# Designing a minibinder against an HscB homolog

The target was a homolog of the co-chaperone HscB from Gammaproteobacteria.

Target sequence: MSVDLNSNFFELFSLPAGFEIDNSALSESYRVLQREFHPDRFANADSTSRRQAMQMSAHINEAFETLKNPLLLSRYLLELQGISMNQETDTTSDAGFLMQQMEFREQMDDVENQPDPLEAADQLRDAVQSENASLLQQFRSEYEQNNYDAARQTWLKLQFYDRLLEQLSLLEARLEDELLN

The site lay mainly on helices. It combined the target's nonpolar Leu98, Met99, Met102 and Phe160 with charged Glu103, Arg105, Glu106, Asp109 and Arg163, beside a loop running from Glu88 to Ser93.

The starting binder had 65 residues in two helices joined by a loop: SSSEDEEEDEELEEKLLKYLPMLERLIKELKESGNPEDDEFLKQLEAEEKQFEKMVEEVRRRRRQ

Each round made replacements in the best design so far, called the baseline. All structures and binding effects described here came from computation rather than experiment.

## Round 1: Y19H, L23Y, E40K, F52Q

These replacements were expected to hurt binding severely. No reliable binding arrangement emerged. In the baseline, the binder's Tyr19, Leu23 and Phe52 together covered the target's Leu98, Met99 and Met102, while binder Glu40 paired with target Arg75. More polar side chains probably suited that greasy patch poorly, although the charge reversal may also have mattered.

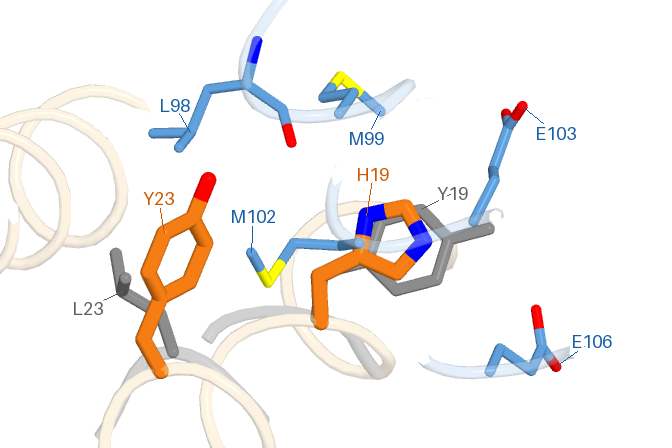
Y19H and L23Y laid onto the earlier pose near Leu98, Met99, Met102 and Glu106, with old side chains gray, new ones orange and target residues blue. Throughout, dashed lines are the polar contacts of just the one model drawn; some don't hold up in repeat predictions, and the text doesn't count them.

## Round 2: L16N, L23K, F41L, A47K

This set was expected to hurt badly. The binder moved to another surface: its Leu41 lay against the target's Ser27, Tyr30 and Arg31, whereas Phe41 had met Gln159, Phe160 and Arg163. Binder Asn16 hydrogen-bonded to the target backbone at Met54 and Ala58. Losing an aromatic ring and placing lysine beside target Met102 may have made the original site less attractive.

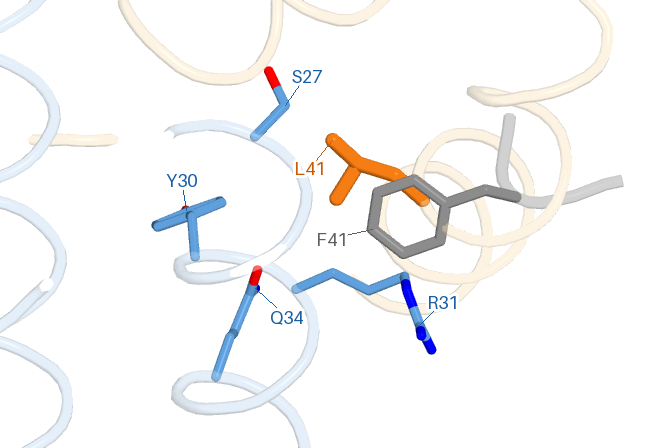
F41L near the target's Ser27, Tyr30, Arg31 and Gln34, with the old binder laid onto the new pose.

## Round 3: L23F, L30K

The pair was expected to hurt greatly, and the binder could not be placed with confidence. Its Leu23 had rested on target Met102, and its Leu30 on target Arg163. Phenylalanine may have crowded the first position, or lysine may have been repelled by the arginine.

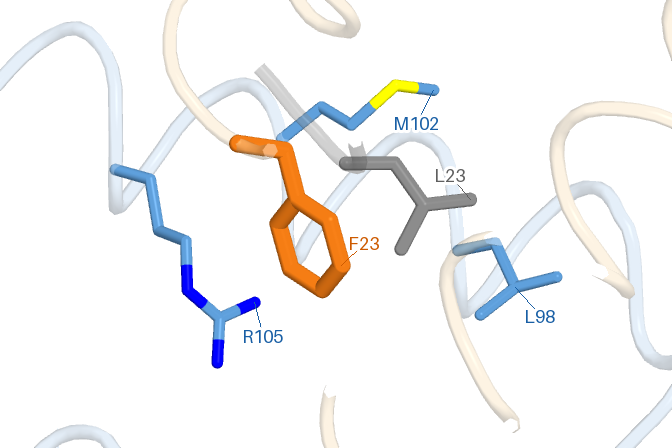
L23F beside the target's Leu98, Met102 and Arg105.

## Round 4: R25K, F41H

Here too, the replacements were expected to hurt substantially. Neither new side chain held a steady contact, and the binder shifted. Its salt bridge from position 25 to target Asp109 disappeared, as did the packing of position 41 around target Phe160 and polar links to target Glu88, Glu106 and Gln159. Lysine kept the charge but perhaps lacked arginine's reach, while histidine offered less nonpolar surface than phenylalanine.

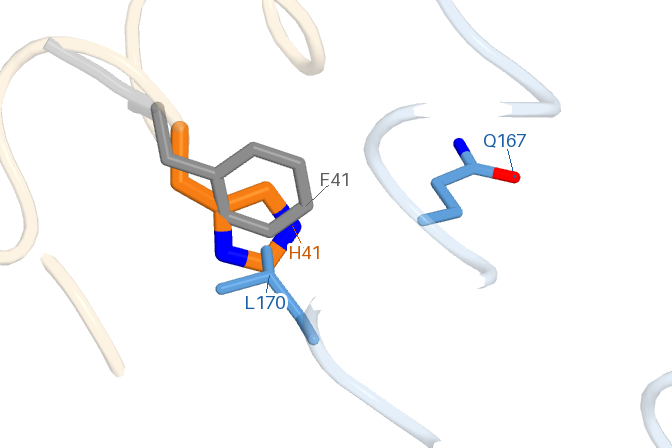
F41H near the target's Gln167 and Leu170, with the old binder laid onto the new pose.

## Round 5: L16I, K18L

These changes were expected to hurt considerably. Binder position 16 only grazed target Met99 before and after, but Leu18 could not reproduce the salt bridge from Lys18 to target Glu106. The binder's Tyr19 also lost its hydrogen bond to that glutamate. Leaving the acid without these partners was a plausible cause.

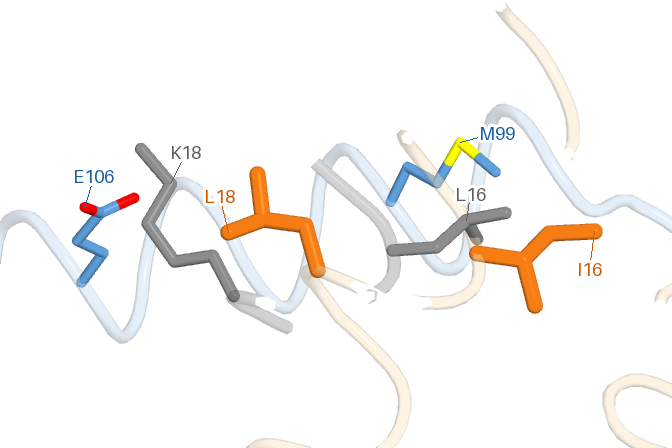
L16I and K18L with the target's Met99 and Glu106.

## Round 6: F41Y, A47Y, Q51P, F52V

Together these were expected to hurt sharply. No dependable pose was found. Proline, which lacks a backbone amide hydrogen, probably disturbed the binder's second helix where Gln51 had hydrogen-bonded to target Thr91. Valine also offered less surface than Phe52 for the target's Leu98 and Met99. The two tyrosines could not be judged separately.

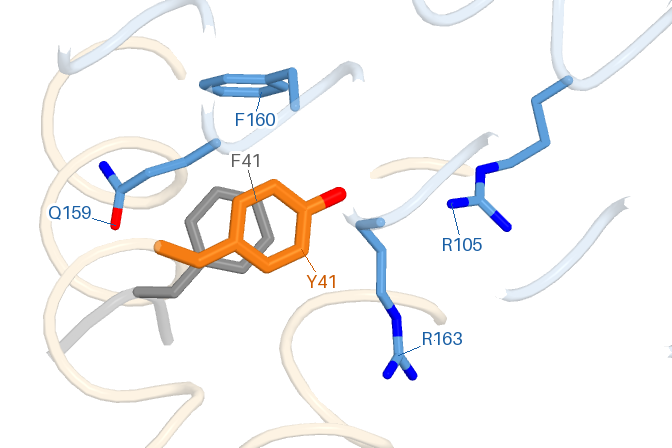
F41Y among the target's Arg105, Gln159, Phe160 and Arg163.

## Round 7: Y19K, L23M, E40V, E48R

The combination was expected to hurt a great deal, and the placement of the binder became uncertain. Its Tyr19 had covered the target's Met99 and Met102, its Glu48 had hydrogen-bonded to target Thr92, and its Glu40 had paired with target Arg75. Positive charges at positions 19 and 48 may have been poorly accommodated beside the nonpolar patch.

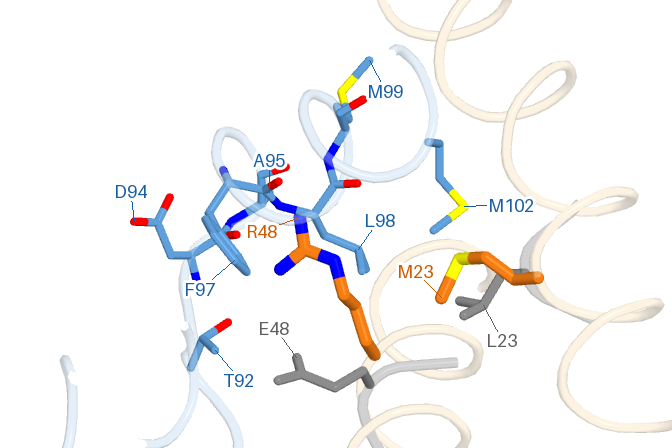
E48R and L23M laid onto the earlier pose near the target's Thr92, Leu98, Met99 and Met102.

## Round 8: L30Q, E40R

These replacements were expected to help, and the variant became the baseline. Binder Gln30 hydrogen-bonded to target Arg163, which leucine had only packed against. Binder Arg40 gave up the salt bridge to target Arg75, placing like charges close together, but hydrogen-bonded to target Asn86. Elsewhere, binder Glu29 bonded to target Gln167, while binder Asp38 lost its pairing with Arg163. The new hydrogen bonds may have outweighed the electrostatic costs.

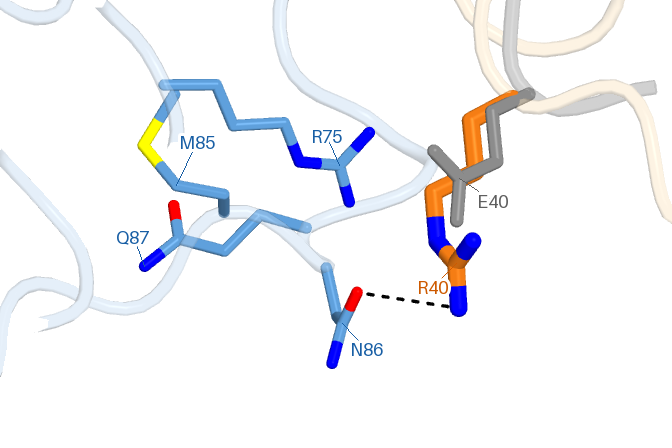
E40R near the target's Arg75, Met85, Asn86 and Gln87.

## Round 9: F41W, K43F, Q44M, Q51V

This set was expected to help and was carried forward as the new baseline. Binder Trp41 kept the packing on the target's Phe160 and Arg163. Binder Phe43 exchanged a salt bridge with target Glu88 for packing along Glu88, Thr89 and Thr91. The binder's Met44 and Val51 gave up hydrogen bonds, settling against the target's Gln159 and Phe160, and Ser93 and Leu98, respectively.

Binder Asp38 regained target Arg163 and binder Glu48 paired with target Arg105, although the previous round's bonds to target Asn86 and Gln167 were lost. Broader nonpolar burial probably contributed, but no single replacement could be credited.

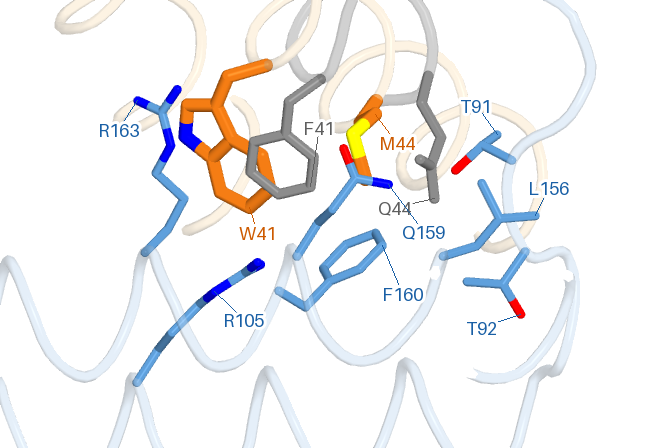
Q44M and F41W near the target's Leu156, Gln159, Phe160 and Arg163.

## Round 10: E4K, E11A

These were expected to leave binding essentially unchanged, so the baseline stayed. Neither binder position touched the target steadily before or after, which probably explained the tolerance for altered charge.

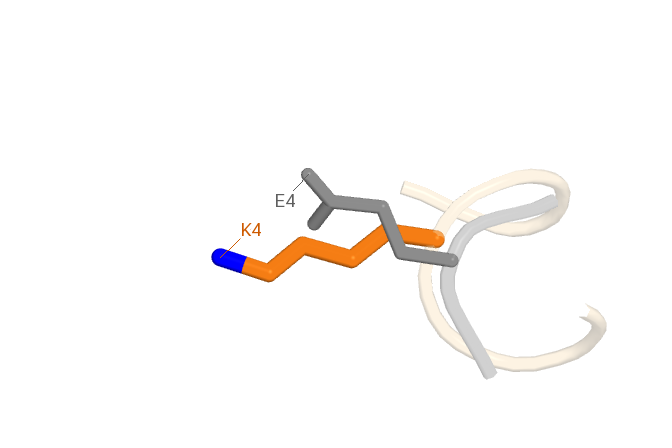
E4K, with no target residue close enough to be drawn.

## Round 11: L12A, K18F, R40P, E48F

The replacements were expected to hurt markedly. Binder Phe48 packed against the target's Leu98, Met102 and Phe160, but the salt bridge to Arg105 was gone. Binder Phe18 likewise touched target Glu106 without balancing its charge, and binder Asp38 lost target Arg163. The added packing apparently did not make up for the lost ion pairs and any helix strain from proline.

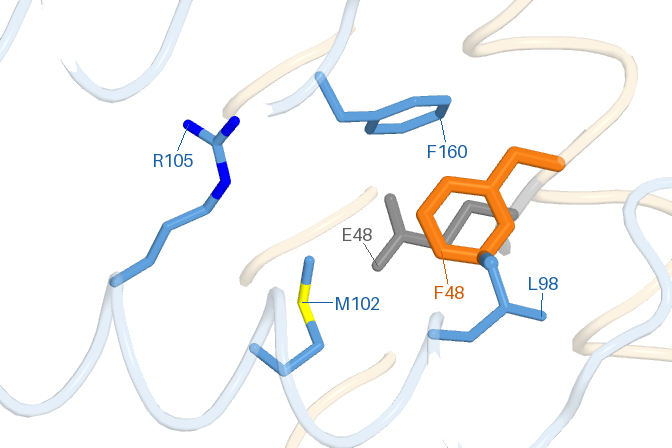
E48F among the target's Leu98, Met102, Arg105 and Phe160.

## Round 12: L26D, M44W

This pair was expected to hurt heavily. Binder Asp26 formed a salt bridge with target Arg105, where leucine had packed. Binder Trp44 retained the target's Gln159 and Phe160, reached Thr91 and hydrogen-bonded to the backbone of Asp90. These contacts did not explain the result, though stripping water from aspartate or fitting the larger ring may have been costly.

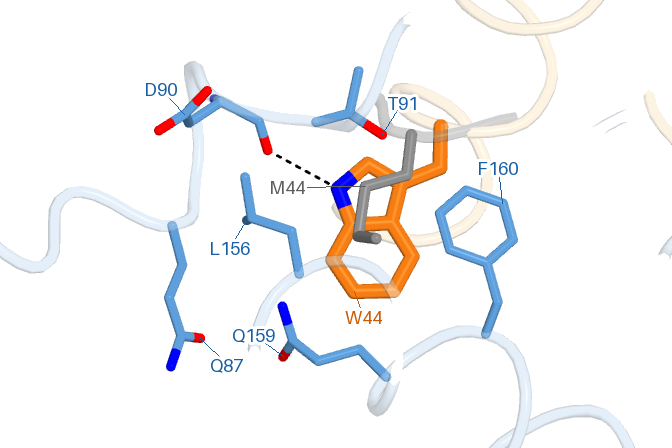
M44W near the target's Asp90, Thr91, Gln159 and Phe160.

## Round 13: L23I, L45F, E48D, F52W

These conservative replacements were expected to hurt severely. The binder's Ile23 and Phe45 packed more closely on the target's Met102 and Arg105, respectively, and binder Trp52 kept the partners of Phe52. However, the shorter binder Asp48 no longer paired with Arg105, and binder Trp41 left target Phe160. Larger rings may have disturbed the neighboring fit.

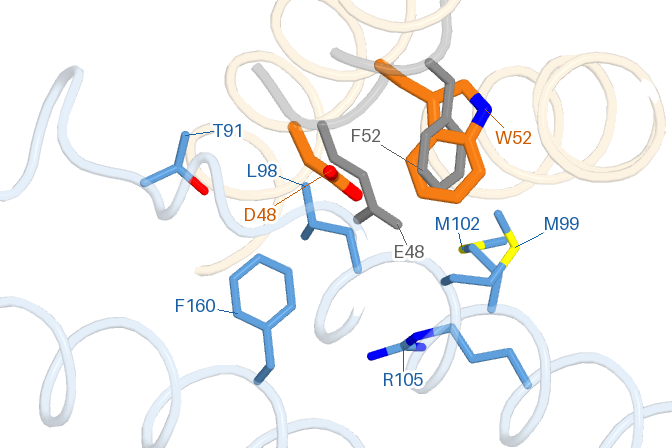
F52W and E48D near the target's Leu98, Met99, Met102, Arg105 and Phe160.

## Round 14: F43Q, V51A

The two changes were expected to hurt. Binder Gln43 only brushed the target loop that Phe43 had covered, and binder Ala51 scarcely reached target Leu98, where valine had packed. Lost nonpolar contact was the likely cost, despite new packing elsewhere on target Met99 and Thr91.

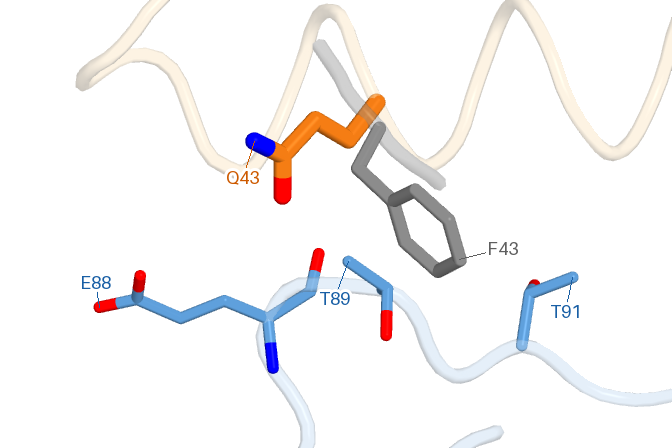
F43Q beside the target's Glu88, Thr89 and Thr91.

## Round 15: L12M, K15E, M22H, L23F

This group was expected to hurt badly, and no trustworthy complex resulted. Binder Lys15 had paired with target Glu103, which a glutamate would tend to repel. Binder Met22 had spanned the target's Met102, Arg105 and Glu106, a surface that rigid, polar histidine may have matched poorly.

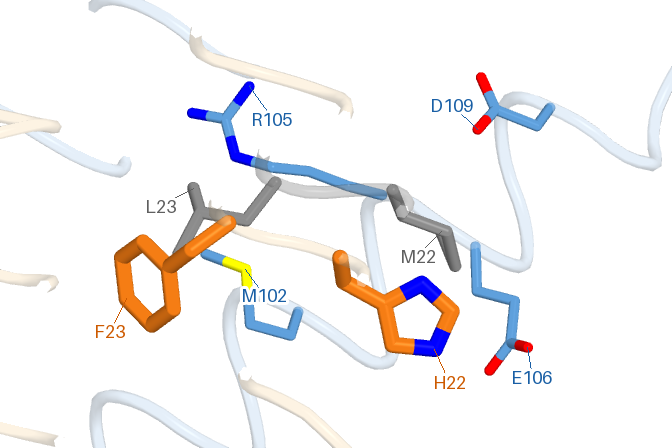
M22H and L23F near the target's Met102, Arg105, Glu106 and Asp109.

## Round 16: K18R, Y19R, L26M, E48D

These were expected to hurt greatly. The binder adopted a different pose, with its Arg19 paired to target Asp109 and its Asp48 to the target's Arg105 and Arg163. Binder position 19 no longer covered target Met99, and positions 18 and 19 lost their bonds to target Glu106. The new salt bridges apparently could not replace the original fit.

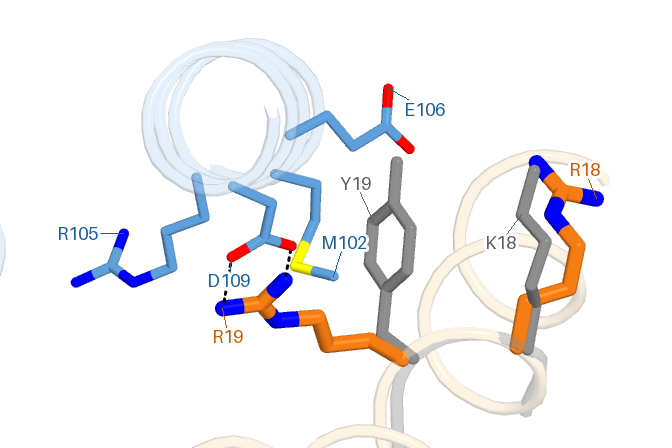
Y19R and K18R near the target's Met102, Arg105, Glu106 and Asp109, with the old binder laid onto the new pose.

## Round 17: L26T, R40K, E48I, F52L

The replacements were expected to hurt. Binder Thr26 lost hold of target Arg105, and binder Ile48 traded its salt bridge to that arginine for nonpolar packing. Binder Leu52 kept target Met99 but not Leu98 or Met102. Position 40 remained marginal, so the other losses were likelier causes.

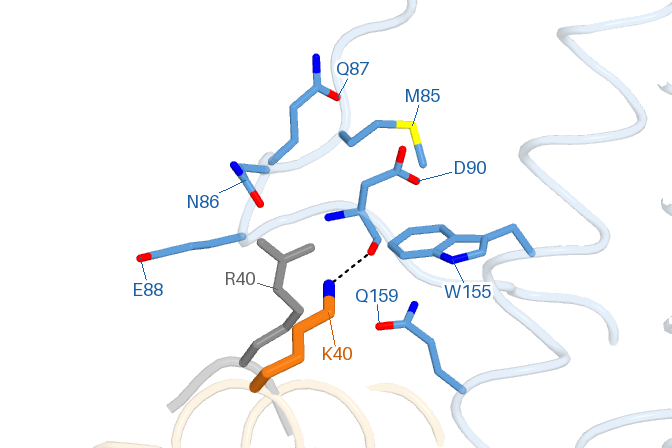
R40K near the target's Glu88, Trp155 and Gln159.

## Round 18: L26F, F43M, L45I, V51A

This combination was expected to hurt. The binder's Phe26 and Ile45 reached the target's Met102 and Phe160, respectively, but its Met43 covered less of the loop and Ala51 left target Leu98. The binder shifted, breaking its links from Lys18 and Tyr19 to target Glu106 and from Glu48 to target Arg105. Replacement bonds to target Glu103 and Glu106 seemingly did not compensate.

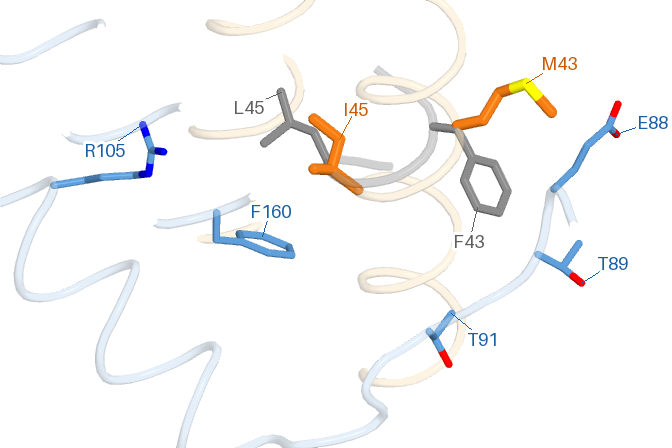
F43M and L45I near the target's Glu88, Thr89, Thr91, Arg105 and Phe160.

## The final design

The best design came from round 9 and carried L30Q, E40R, F41W, K43F, Q44M and Q51V. It was predicted to bind far better than the start, with a confidently modelled interface.

Final sequence: SSSEDEEEDEELEEKLLKYLPMLERLIKEQKESGNPEDDRWLFMLEAEEKVFEKMVEEVRRRRRQ

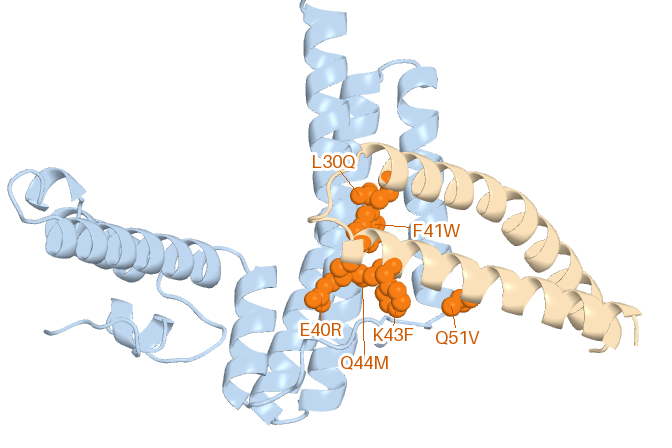
The final complex, with the target pale blue, the binder pale orange and side chains that differ from the start as orange spheres.

## What the target wants from a binder

The predictions favored a nonpolar center. The binder's Tyr19, Met22, Val51 and Phe52 covered the target's Leu98, Met99 and Met102, with binder Met55 on target Ala95. The binder's large Trp41 and flexible Met44 met target Phe160, while its aromatic Phe43 lay along the Glu88 to Thr91 loop.

Around this center, they favored complementary charges: binder Lys15, Lys18 and Arg25 opposite target Glu103, Glu106 and Asp109, and binder Asp38 and Glu48 opposite target Arg163 and Arg105. The hydroxyl of binder Tyr19 also suited Glu106.

They disfavored variants that made the center more polar, removed these charges, shrank binder positions 43 and 51, introduced helical prolines, or replaced the binder's Leu23 or Leu26. Because replacements always came in groups, these preferences remain inferences about individual positions.